Swaps in an antibody Fv designed against a HicB family protein

The target was a HicB family protein from Bacilli: MKYFAILHKNKNNQFEVSFPDLAPAAATFGDTLEEAIESAHDSLTGYLLTAEDYNEVVTAPTNNPSIFKIQGSDIIVPVEVNLEFERIKEQNN

The starting Fv, with its heavy chain (HC) and light chain (LC) each numbered sequentially: VH: EVQLVESGAEVKKPGSSVKVSCKASGDTFSTYIISWVRQAPGQGLEWMGGILPKRGTTNYAQKFQGRVTITADESTSTAYMELSSLRSEDTAVYYCARLVPFAITPDGFRGIILVWGQGTTVTVSS VL: QSALTQPASVSGSLGQSVTISCTGSSSDVGRYNFVSWYQQHPGKAPNLMIYDTNRPKGVSNRFSGSKSGNTASLTISGLQAEDEADYYCSSNDDSGNLVFGGGTKLTVL

Predicted structure:
């Protein structure tokens, strides 16, 4: 599954992550761009696995990110999660 | 299914410290918040703080700020809560809990507790 | 910070229904905050009964949750003796910290 994240650099130089299709769910942050992207994957994974476990209906991802409202320095990042792979990792640990 | 197993009961003197461990099962340890909640005898539940293990990011309730330290070891899937300068009113059962975050901000964690540990009784007596 | 308000106690007879309320500010129970419900028997750890308004797998369908405005409600139908316990609601405060209601003691008559 693939959702677009918006990364917004705040006044403390942290990257706040939001998923417009899921907002306010799966929001996270990182102190660097790399950490924020990794945190985005982790947060999306945790949210989707939990929604699956509780049979919660999850909003479908938007295919065209150009419709998102962004600020000038914002970064749009595609975040892809393989739920089958992530579920196998959870069960084997 | 995730299970949380806490360390055994402790008896402590006022002014000392206690460190409670919480071992989690599952390979998603780093993506969930481990929170600590206490319950004094006959009282309600009180959140103390939590940690996101992969980042080491912590959030503490203001009441415990400066006295509580929460840490995690990803290699052992174990979280720790240390409470210092113990007082008699710190006598309580201390639960670790696995919280699924709906949102993580620099200011705190929003989420729901899915799984509770069995609880660790800490008795502070002179 | 806002507290979640629950009645101190409720009672109901075997086979009847009871509803436990949990009222907070708009920031504690509103559109973007999820409320959860926990059951605690004496001497035991709490146990998740309701995830926002959804019932976890393994929880009896006699338990249901709802939310309207600033109030979340736990309804228990077909009351059984084992339902006698303390019940806590939980949400997040304005800073995102986890908060609990004061708890409700359910007595089954």
């Amino acid at each position: 599954m693939k959702y677009f994240a918006i990364l917004h650099k705040n006044k403390n130089n942290q990257f706040e992550v939001s998923f417009p299709d899921l907002a306010p769910a799966a929001a996270t942050f990182g102190d660097t761009l790399e950490e924020a992207i990794e945190s985005a994957h982790d947060s999306l994974t945790g949210y989707l696995l939990t929604a699956e476990d509780y049979n919660e209906v999850v909003t479908a991802p938007t295919n065209n990110p150009s419709i998102f409202k962004i600020q000038g320095s914002d970064i749009i990042v595609p975040v892809e999660v393989n739920l089958e792979f992530e579920r196998i990792k959870e069960q084997n640990n | 299914e995730v299970q949380l197993v806490e360390s055994g009961a402790e008896v402590k003197k006022p002014g000392s410290s206690v460190k409670v461990s919480c071992k989690a099962s599952g390979d998603t340890f780093s993506t969930y918040i481990i929170s600590w909640v206490r319950q004094a005898p006959g009282q309600g539940l009180e959140w103390m703080g939590g940690i996101l293990p992969k980042r080491g990011t912590t959030n503490y309730a203001q009441k415990f700020q400066g006295r509580v330290t929460i840490t995690a070891d990803e290699s052992t899937s174990t979280a720790y809560m240390e409470l210092s300068s113990l007082r008699s009113e710190d006598t309580a059962v201390y639960y670790c809990a696995r919280l699924v975050p709906f949102a993580i901000t620099p200011d705190g964690f929003r989420g729901i507790i899915l799984v509770w540990g069995q609880g660790t009784t800490v008795t502070v007596s002179s | 910070q806002s507290a979640l308000t629950q009645p101190a106690s409720v009672s109901g007879s075997l086979g009847q229904s009871v509803t436990i309320s949990c009222t907070g500010s708009s920031s504690d129970v509103g559109r973007y905050n999820f409320v959860s419900w926990y059951q605690q028997h004496p001497g035991k750890a709490p146990n998740l009964m309701i995830y926002d308004t959804n019932r976890p797998k393994g929880v009896s369908n006699r338990f249901s949750g709802s939310k309207s405005g600033n109030t979340a409600s736990l309804t228990i139908s077909g009351l059984q003796a084992e339902d006698e316990a303390d019940y806590y609601c939980s949400s997040n405060d304005d800073s995102g910290n986890l908060v609990f209601g004061g708890g409700t003691k359910l007595t089954v008559l």

Every structure and binding outcome described here was predicted by computation, and none was measured.

Trial 1 put alanine in place of HC Thr28 (CDR-H1), alanine in place of HC Val100 (CDR-H3) and glutamate in place of LC Tyr51 (framework). The starting design, the first baseline, had no reliable pose from which to read contacts. Predicted binding was essentially unchanged, and the swaps were dropped. The placement of the Fv remained uncertain.

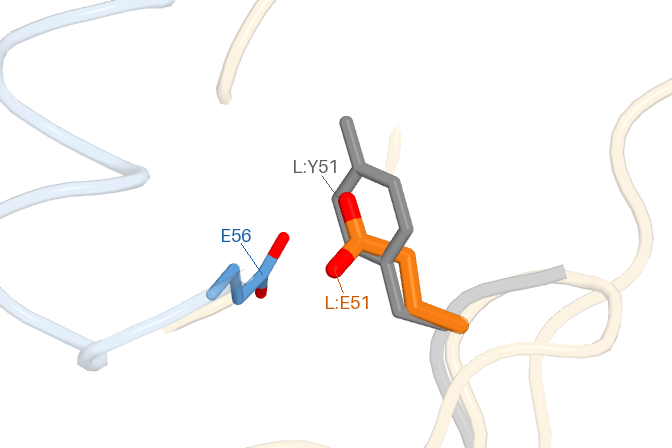
Glutamate in place of LC Tyr51 near target Glu56, with the old binder laid onto the new pose (old side chain gray, new orange, target blue). These views use one predicted model apiece and draw its polar contacts as dashes; the text follows the consensus of the predictions, so the two can differ.

Trial 2 placed alanine in place of HC Pro106 in CDR-H3, whose contacts were likewise unknown. The variant ranked worse and was discarded. With no dependable pose for either design, contacts could not explain why.

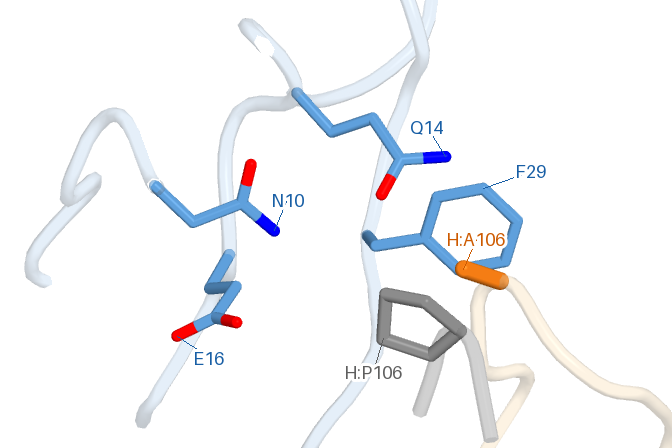
Alanine in place of HC Pro106, with target Asn10, Gln14, Glu16 and Phe29.

Trial 3 introduced tyrosine in place of LC Phe34, a CDR-L1 residue with no assignable partner. Predicted binding was greatly improved, and this became the baseline. The Fv now took a defined pose, with LC Tyr34 lying against target Glu56 and hydrogen bonding to it. The added hydroxyl probably helped anchor the Fv by giving the carboxylate a donor that phenylalanine lacks.

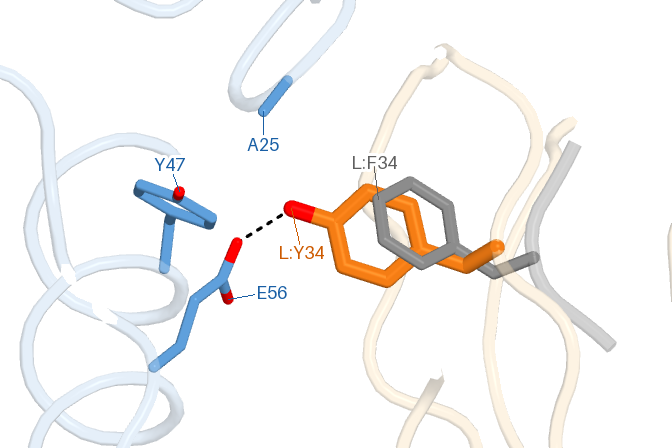
Tyrosine in place of LC Phe34, with target Ala25, Tyr47 and Glu56.

Trial 4 used glycine in place of LC Tyr32 (CDR-L1), which rested on target Pro24. It underperformed badly in silico and was not kept. The pose became uncertain again, perhaps because glycine both removed the ring and loosened the loop carrying LC Tyr34.

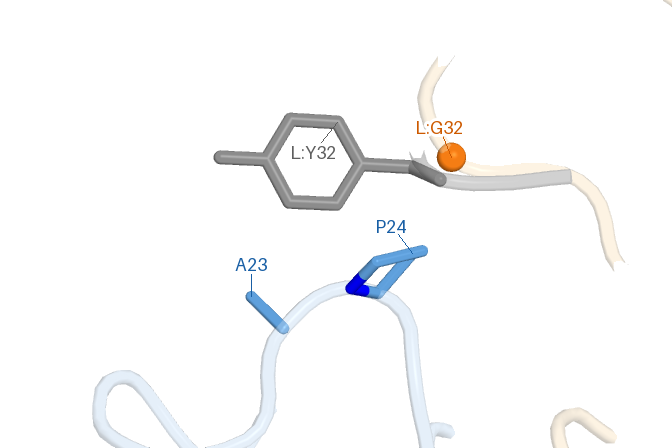
Glycine in place of LC Tyr32, with target Ala23 and Pro24.

Trial 5 put isoleucine in place of HC Thr57 (CDR-H2), which only grazed target Phe29. The design ranked better and became the baseline. Isoleucine packed against Phe29, suggesting that a larger, nonpolar side chain suited this ring. Hydrogen bonds also appeared from HC Arg55 to target Thr28, from LC Tyr51 to target Glu56, and between the backbones of HC Phe102 and target Ala27.

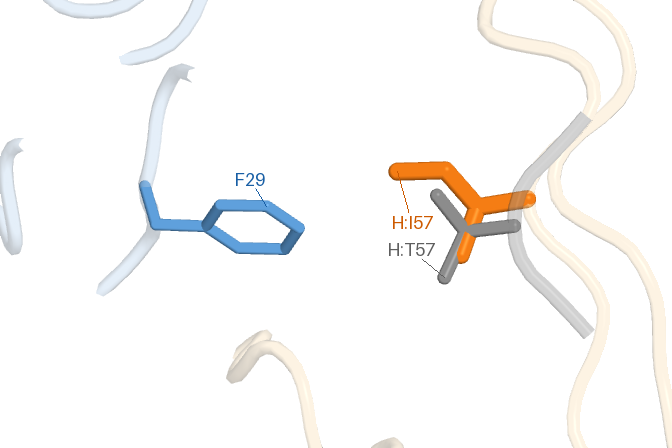
Isoleucine in place of HC Thr57, with target Phe29.

Trial 6 combined serine in place of HC Thr28, methionine in place of HC Phe102 (CDR-H3) and valine in place of LC Pro56 (CDR-L2). The threonine brushed target Glu90, the phenylalanine made backbone hydrogen bonds with target Ala26 and Ala27, and the proline lay on target Tyr54. Predicted binding was reduced, so the baseline stood. Serine and valine kept the old contacts, while methionine reached target Tyr47 but lost the Ala27 bond. LC Tyr34 also left target Glu56, and HC Arg55 lost its bond to target Thr28. These losses may have mattered, but no single swap could be blamed.

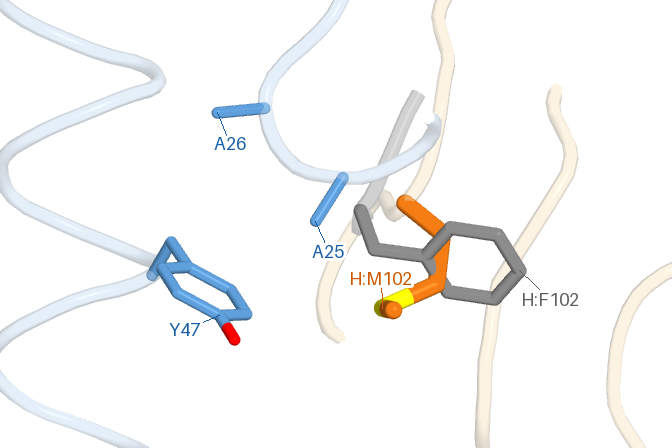
Methionine in place of HC Phe102, with target Ala25, Ala26 and Tyr47.

Trial 7 put phenylalanine in place of both HC Pro106 and LC Tyr51. The proline sat against target Gln14 and Phe29; the tyrosine touched target Thr50, Tyr54 and Glu56, hydrogen bonding to the last. The pair ranked worse and was dropped. Both new rings kept the packing, and HC Phe106 added target Glu16, but LC Phe51 and Tyr34 made no hydrogen bond to Glu56. Although LC Asn54 supplied one, LC Asp52 brought a like charge close. Poorer surroundings for Glu56 were a plausible cause, though neither swap was tested alone.

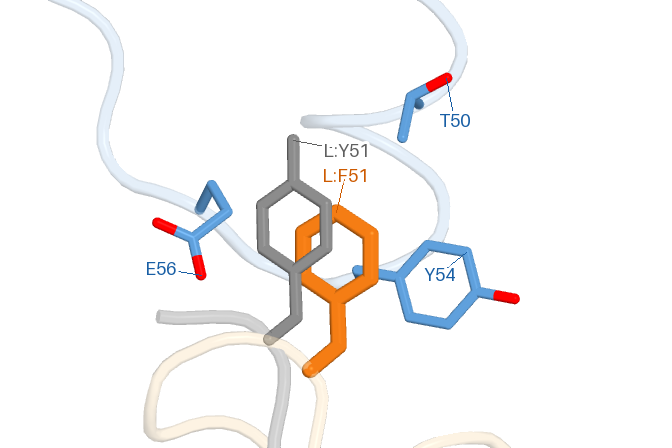
Phenylalanine in place of LC Tyr51, with target Thr50, Tyr54 and Glu56.

Trial 8 tested serine in place of LC Asn92 (CDR-L3), which had no consistent contact with the target. Predicted binding was about the same, and the baseline stayed. Serine also made no lasting contact, which probably explained the tolerance.

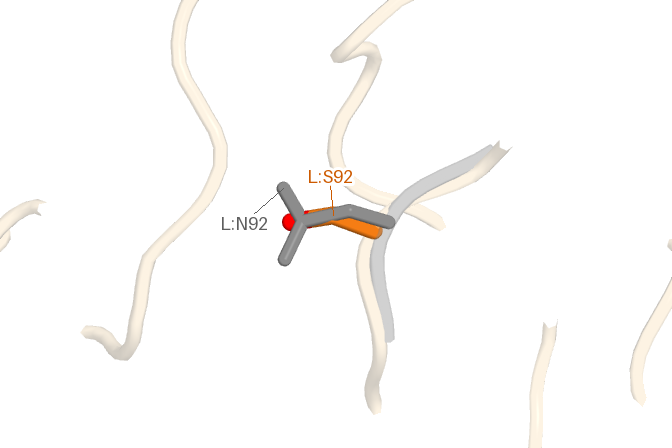
Serine in place of LC Asn92, with no target residue near enough to draw.

Trial 9 introduced aspartate in place of HC Lys54 (CDR-H2), which formed salt bridges with target Glu38 and Asp42. The variant ranked far worse and was rejected. No reliable pose remained. The swap set a negative charge against the acidic face of a helix, likely turning attraction into repulsion.

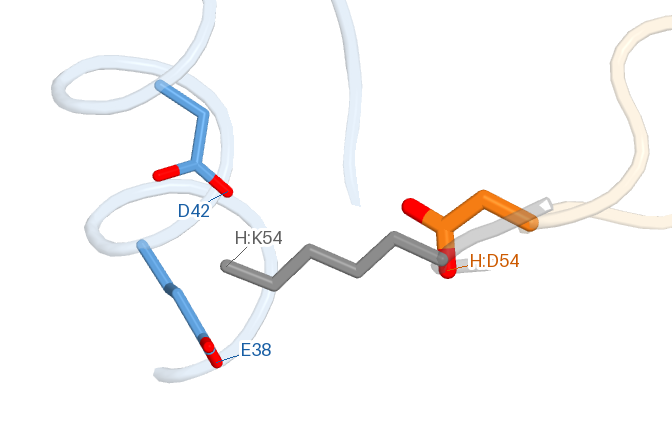
Aspartate in place of HC Lys54, with target Glu38 and Asp42.

Trial 10 brought histidine in place of LC Tyr32, proline in place of LC Tyr51 and leucine in place of LC Arg55 (CDR-L2). Tyr32 lay on target Pro24, Tyr51 engaged target Thr50, Tyr54 and Glu56, and Arg55 skimmed target Asn55. Predicted binding was sharply reduced, and none was kept. In a shifted pose, histidine hardly reached Pro24, proline retained only Tyr54, and leucine met Glu56. HC Arg98 gained a salt bridge to target Glu90, but LC Tyr34 lost its Glu56 bond. Removing both tyrosines may have unseated the LC side of the interface.

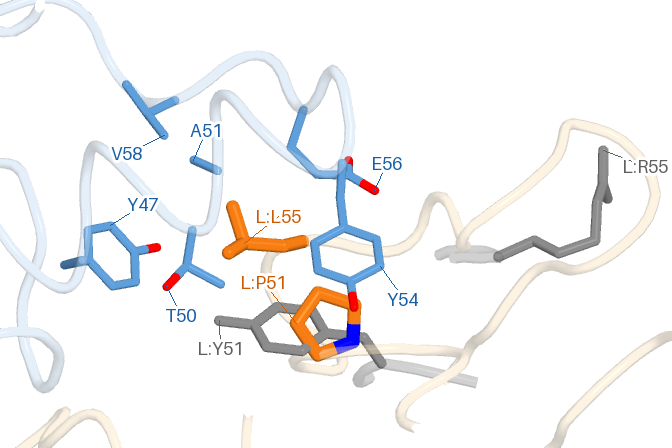
Proline in place of LC Tyr51 and leucine in place of LC Arg55, with target residues including Thr50, Tyr54 and Glu56.

Trial 11 combined glycine in place of HC Val100, asparagine in place of HC Phe102 and glycine in place of LC Arg31 (CDR-L1). The valine rested on target Thr50, the phenylalanine paired its backbone with target Ala26 and Ala27, and the arginine had no regular partner. This design outperformed the baseline in silico and replaced it. Local contacts became lighter: HC Gly100 just reached Thr50, HC Asn102 grazed target Ala26, Ala27 and Ser43, and LC Gly31 stayed unengaged. However, HC Gly26 gained a backbone hydrogen bond with target Asn93, and HC Tyr32 packed and hydrogen bonded with target Glu90. A slimmer CDR-H3 may have let CDR-H1 settle closer, though the credit belonged to the set.

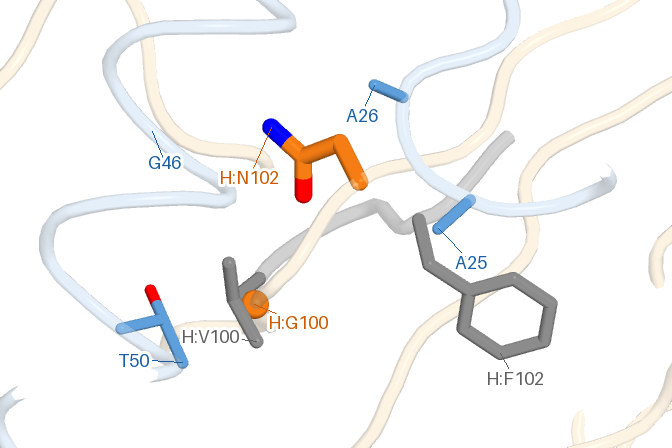
Asparagine in place of HC Phe102 and glycine in place of HC Val100, with target Ala25, Ala26, Gly46 and Thr50.

Trial 12 put threonine in place of HC Ile57, phenylalanine in place of LC Val35 (CDR-L1) and serine in place of LC Asn97 (CDR-L3). Only the isoleucine had a steady partner, target Phe29. The result ranked worse and was set aside. None of the new residues held a target contact. Losing the Phe29 packing was the likeliest cause, since trial 5 had isolated the reverse swap.

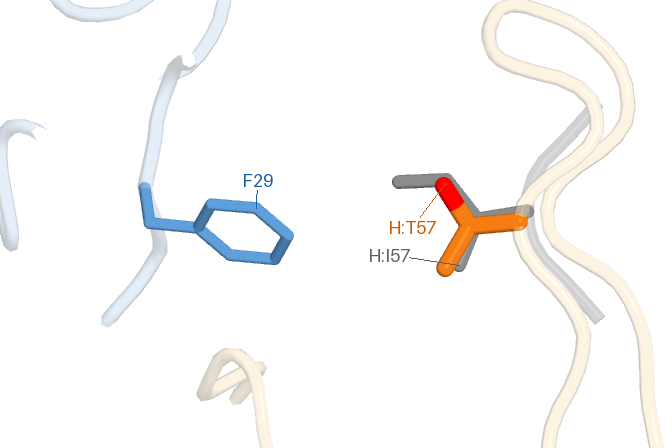
Threonine in place of HC Ile57, with target Phe29.

Trial 13 used asparagine in place of HC Arg55 (CDR-H2), leucine in place of HC Asn102 and serine in place of LC Tyr32. The arginine formed a salt bridge with target Glu35 and hydrogen bonds to target Ser39 and the Phe29 backbone. Asn102 lightly touched target Ala26, Ala27 and Ser43, and Tyr32 lay on target Pro24. Predicted binding was greatly reduced, leaving the baseline in place. The pose was no longer dependable. Asparagine lacks arginine's charge and reach, but trial 4 suggested that losing LC Tyr32 could also have been enough.

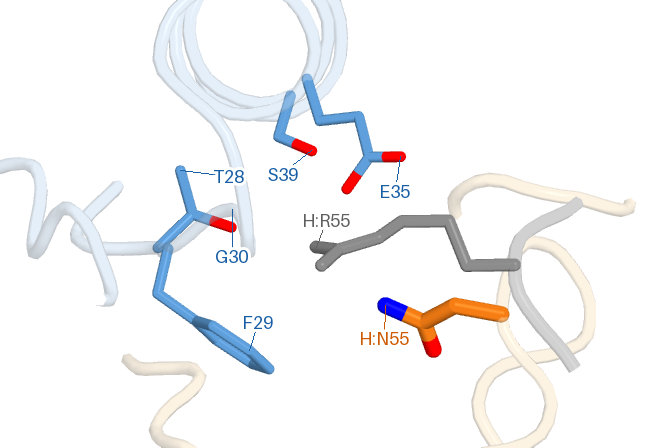
Asparagine in place of HC Arg55, with target Thr28, Phe29, Gly30, Glu35 and Ser39.

Trial 14 tested glycine in place of LC Asn33 (CDR-L1), which had no persistent target contact. It ranked about level and was not adopted. Glycine found no partner either. Neighboring LC Tyr32 came off target Pro24, hinting that this packing was dispensable.

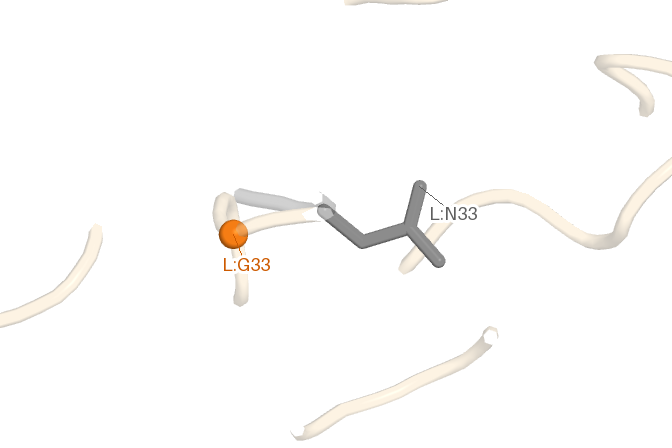
Glycine in place of LC Asn33, with no target residue close enough to show.

Trial 15 introduced tryptophan in place of LC Tyr51, which packed against target Thr50, Tyr54 and Glu56 and hydrogen bonded to Glu56. It underperformed in silico and was dropped. Tryptophan kept the packing and added target Ala51, but lost the hydrogen bond. LC Tyr34 also lost its bond to Glu56, and LC Arg55 its backbone bond to target Asn55. As in trial 7, a new bond from LC Asn54 to Glu56 apparently could not make up for those of the tyrosines.

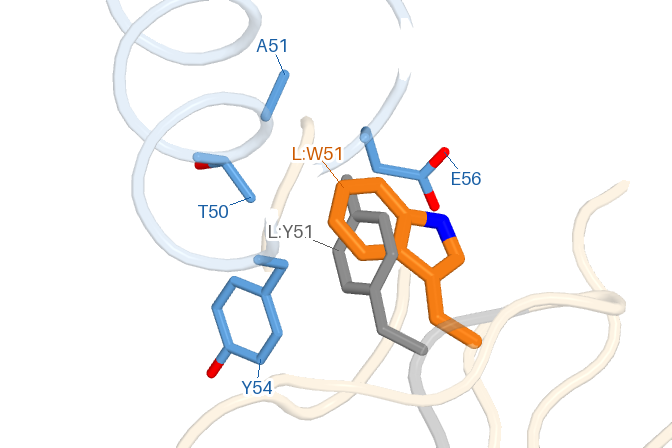
Tryptophan in place of LC Tyr51, with target Thr50, Ala51, Tyr54 and Glu56.

Trial 16 combined arginine in place of HC Lys54, phenylalanine in place of HC Asn102 and isoleucine in place of HC Leu114 (CDR-H3). The lysine bridged target Glu38 and Asp42, the asparagine brushed target Ala26, Ala27 and Ser43, and the leucine lay on target Tyr54. Predicted binding was reduced, and the baseline held. Arginine paired only with Asp42, phenylalanine made a backbone bond with Ala26, and isoleucine kept Tyr54. The missing Glu38 bridge may have contributed, along with lost backbone bonds from HC Gly26 to target Asn93 and from LC Arg55 to target Asn55.

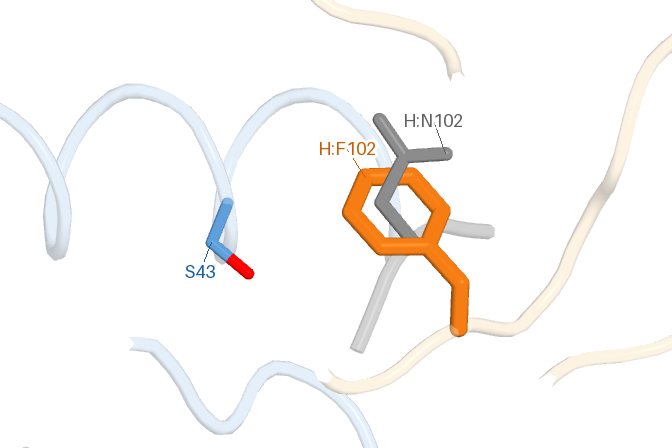
Phenylalanine in place of HC Asn102, with target Ser43.

Trial 17 put leucine in place of HC Phe109 (CDR-H3) and phenylalanine in place of LC Val35. Neither old residue touched the target consistently. The pair ranked better and was carried forward. The new residues had no steady contact either, but HC Arg55 now packed against target Phe29, HC Ile104 against target Thr28, and HC Asn102 made a backbone bond with target Ala26. LC Tyr32 left target Pro24. The effect was probably indirect, through the seating of the loops, and could not be assigned to either swap.

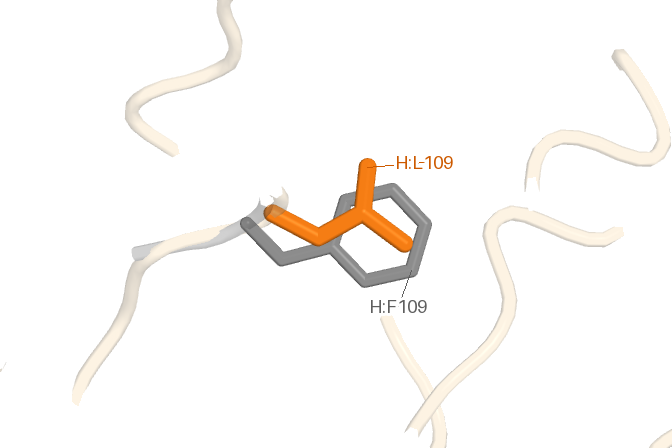
Leucine in place of HC Phe109, with no target residue within drawing range.

Trial 18 used lysine in place of HC Asp27 (CDR-H1), whose backbone hydrogen bonded to target Asn93. Predicted binding was effectively unchanged, so aspartate stayed. Lysine formed a salt bridge with target Asp53 and lay on target Glu90, but approached the like charge of target Arg87. HC Gly26 lost its Asn93 bond, and HC Tyr32 and Arg55 lost packing. The gains and losses seemingly cancelled.

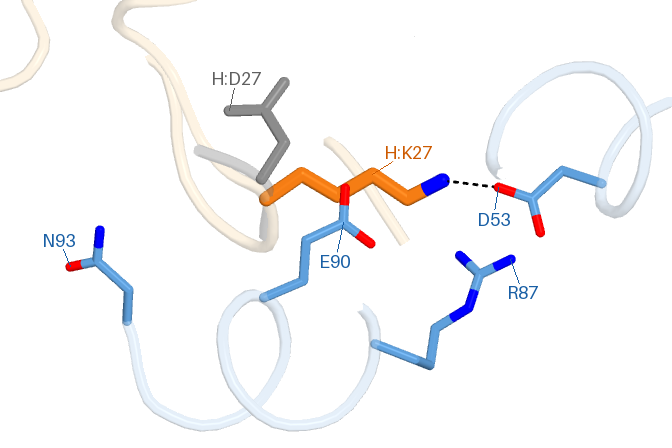
Lysine in place of HC Asp27, with target Asp53, Arg87, Glu90 and Asn93.

The best design came from trial 17. It ranked far better than the start, had a confidently predicted interface, and carried HC Ile57, Gly100, Asn102 and Leu109 with LC Gly31, Tyr34 and Phe35.

Its sequence: VH: EVQLVESGAEVKKPGSSVKVSCKASGDTFSTYIISWVRQAPGQGLEWMGGILPKRGITNYAQKFQGRVTITADESTSTAYMELSSLRSEDTAVYYCARLGPNAITPDGLRGIILVWGQGTTVTVSS VL: QSALTQPASVSGSLGQSVTISCTGSSSDVGGYNYFSWYQQHPGKAPNLMIYDTNRPKGVSNRFSGSKSGNTASLTISGLQAEDEADYYCSSNDDSGNLVFGGGTKLTVL

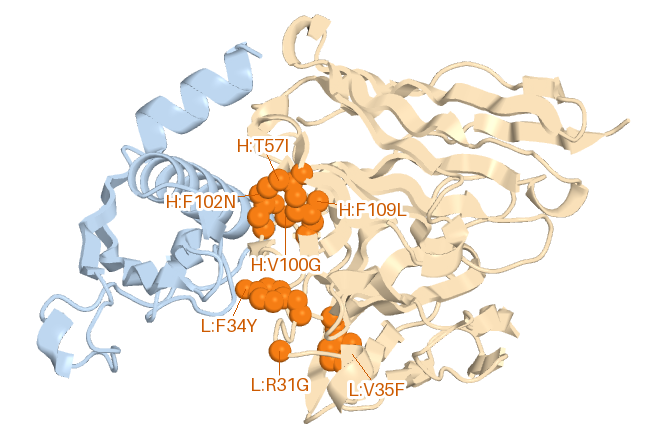
The whole final complex, with the target pale blue, the binder pale orange and the side chains that differ from the start as orange spheres.

Against this target, the predictions favored positive charge in CDR-H2, with HC Lys54 facing target Glu38 and Asp42 and HC Arg55 facing target Glu35. They favored nonpolar packing around target Phe29 from HC Ile57, Ile104 and Pro106, and around target Tyr54 from HC Leu114 and LC Leu48, Tyr51 and Pro56. Target Glu56 was best served by tyrosines at LC 34 and 51, each offering a ring and a hydroxyl. Backbone bonds joined HC Asn102 and Ile104 to target Ala26 through Thr28, while smaller residues at HC 100 and 102 accompanied CDR-H1 contacts with target Glu90 and Asn93.

The predictions disfavored an acid at HC 54, threonine at HC 57, and swaps that cost the tyrosine bonds to target Glu56, even when they added packing. They also favored keeping LC Tyr32: every variant that replaced it ranked far worse, possibly because it supported its loop even without touching target Pro24.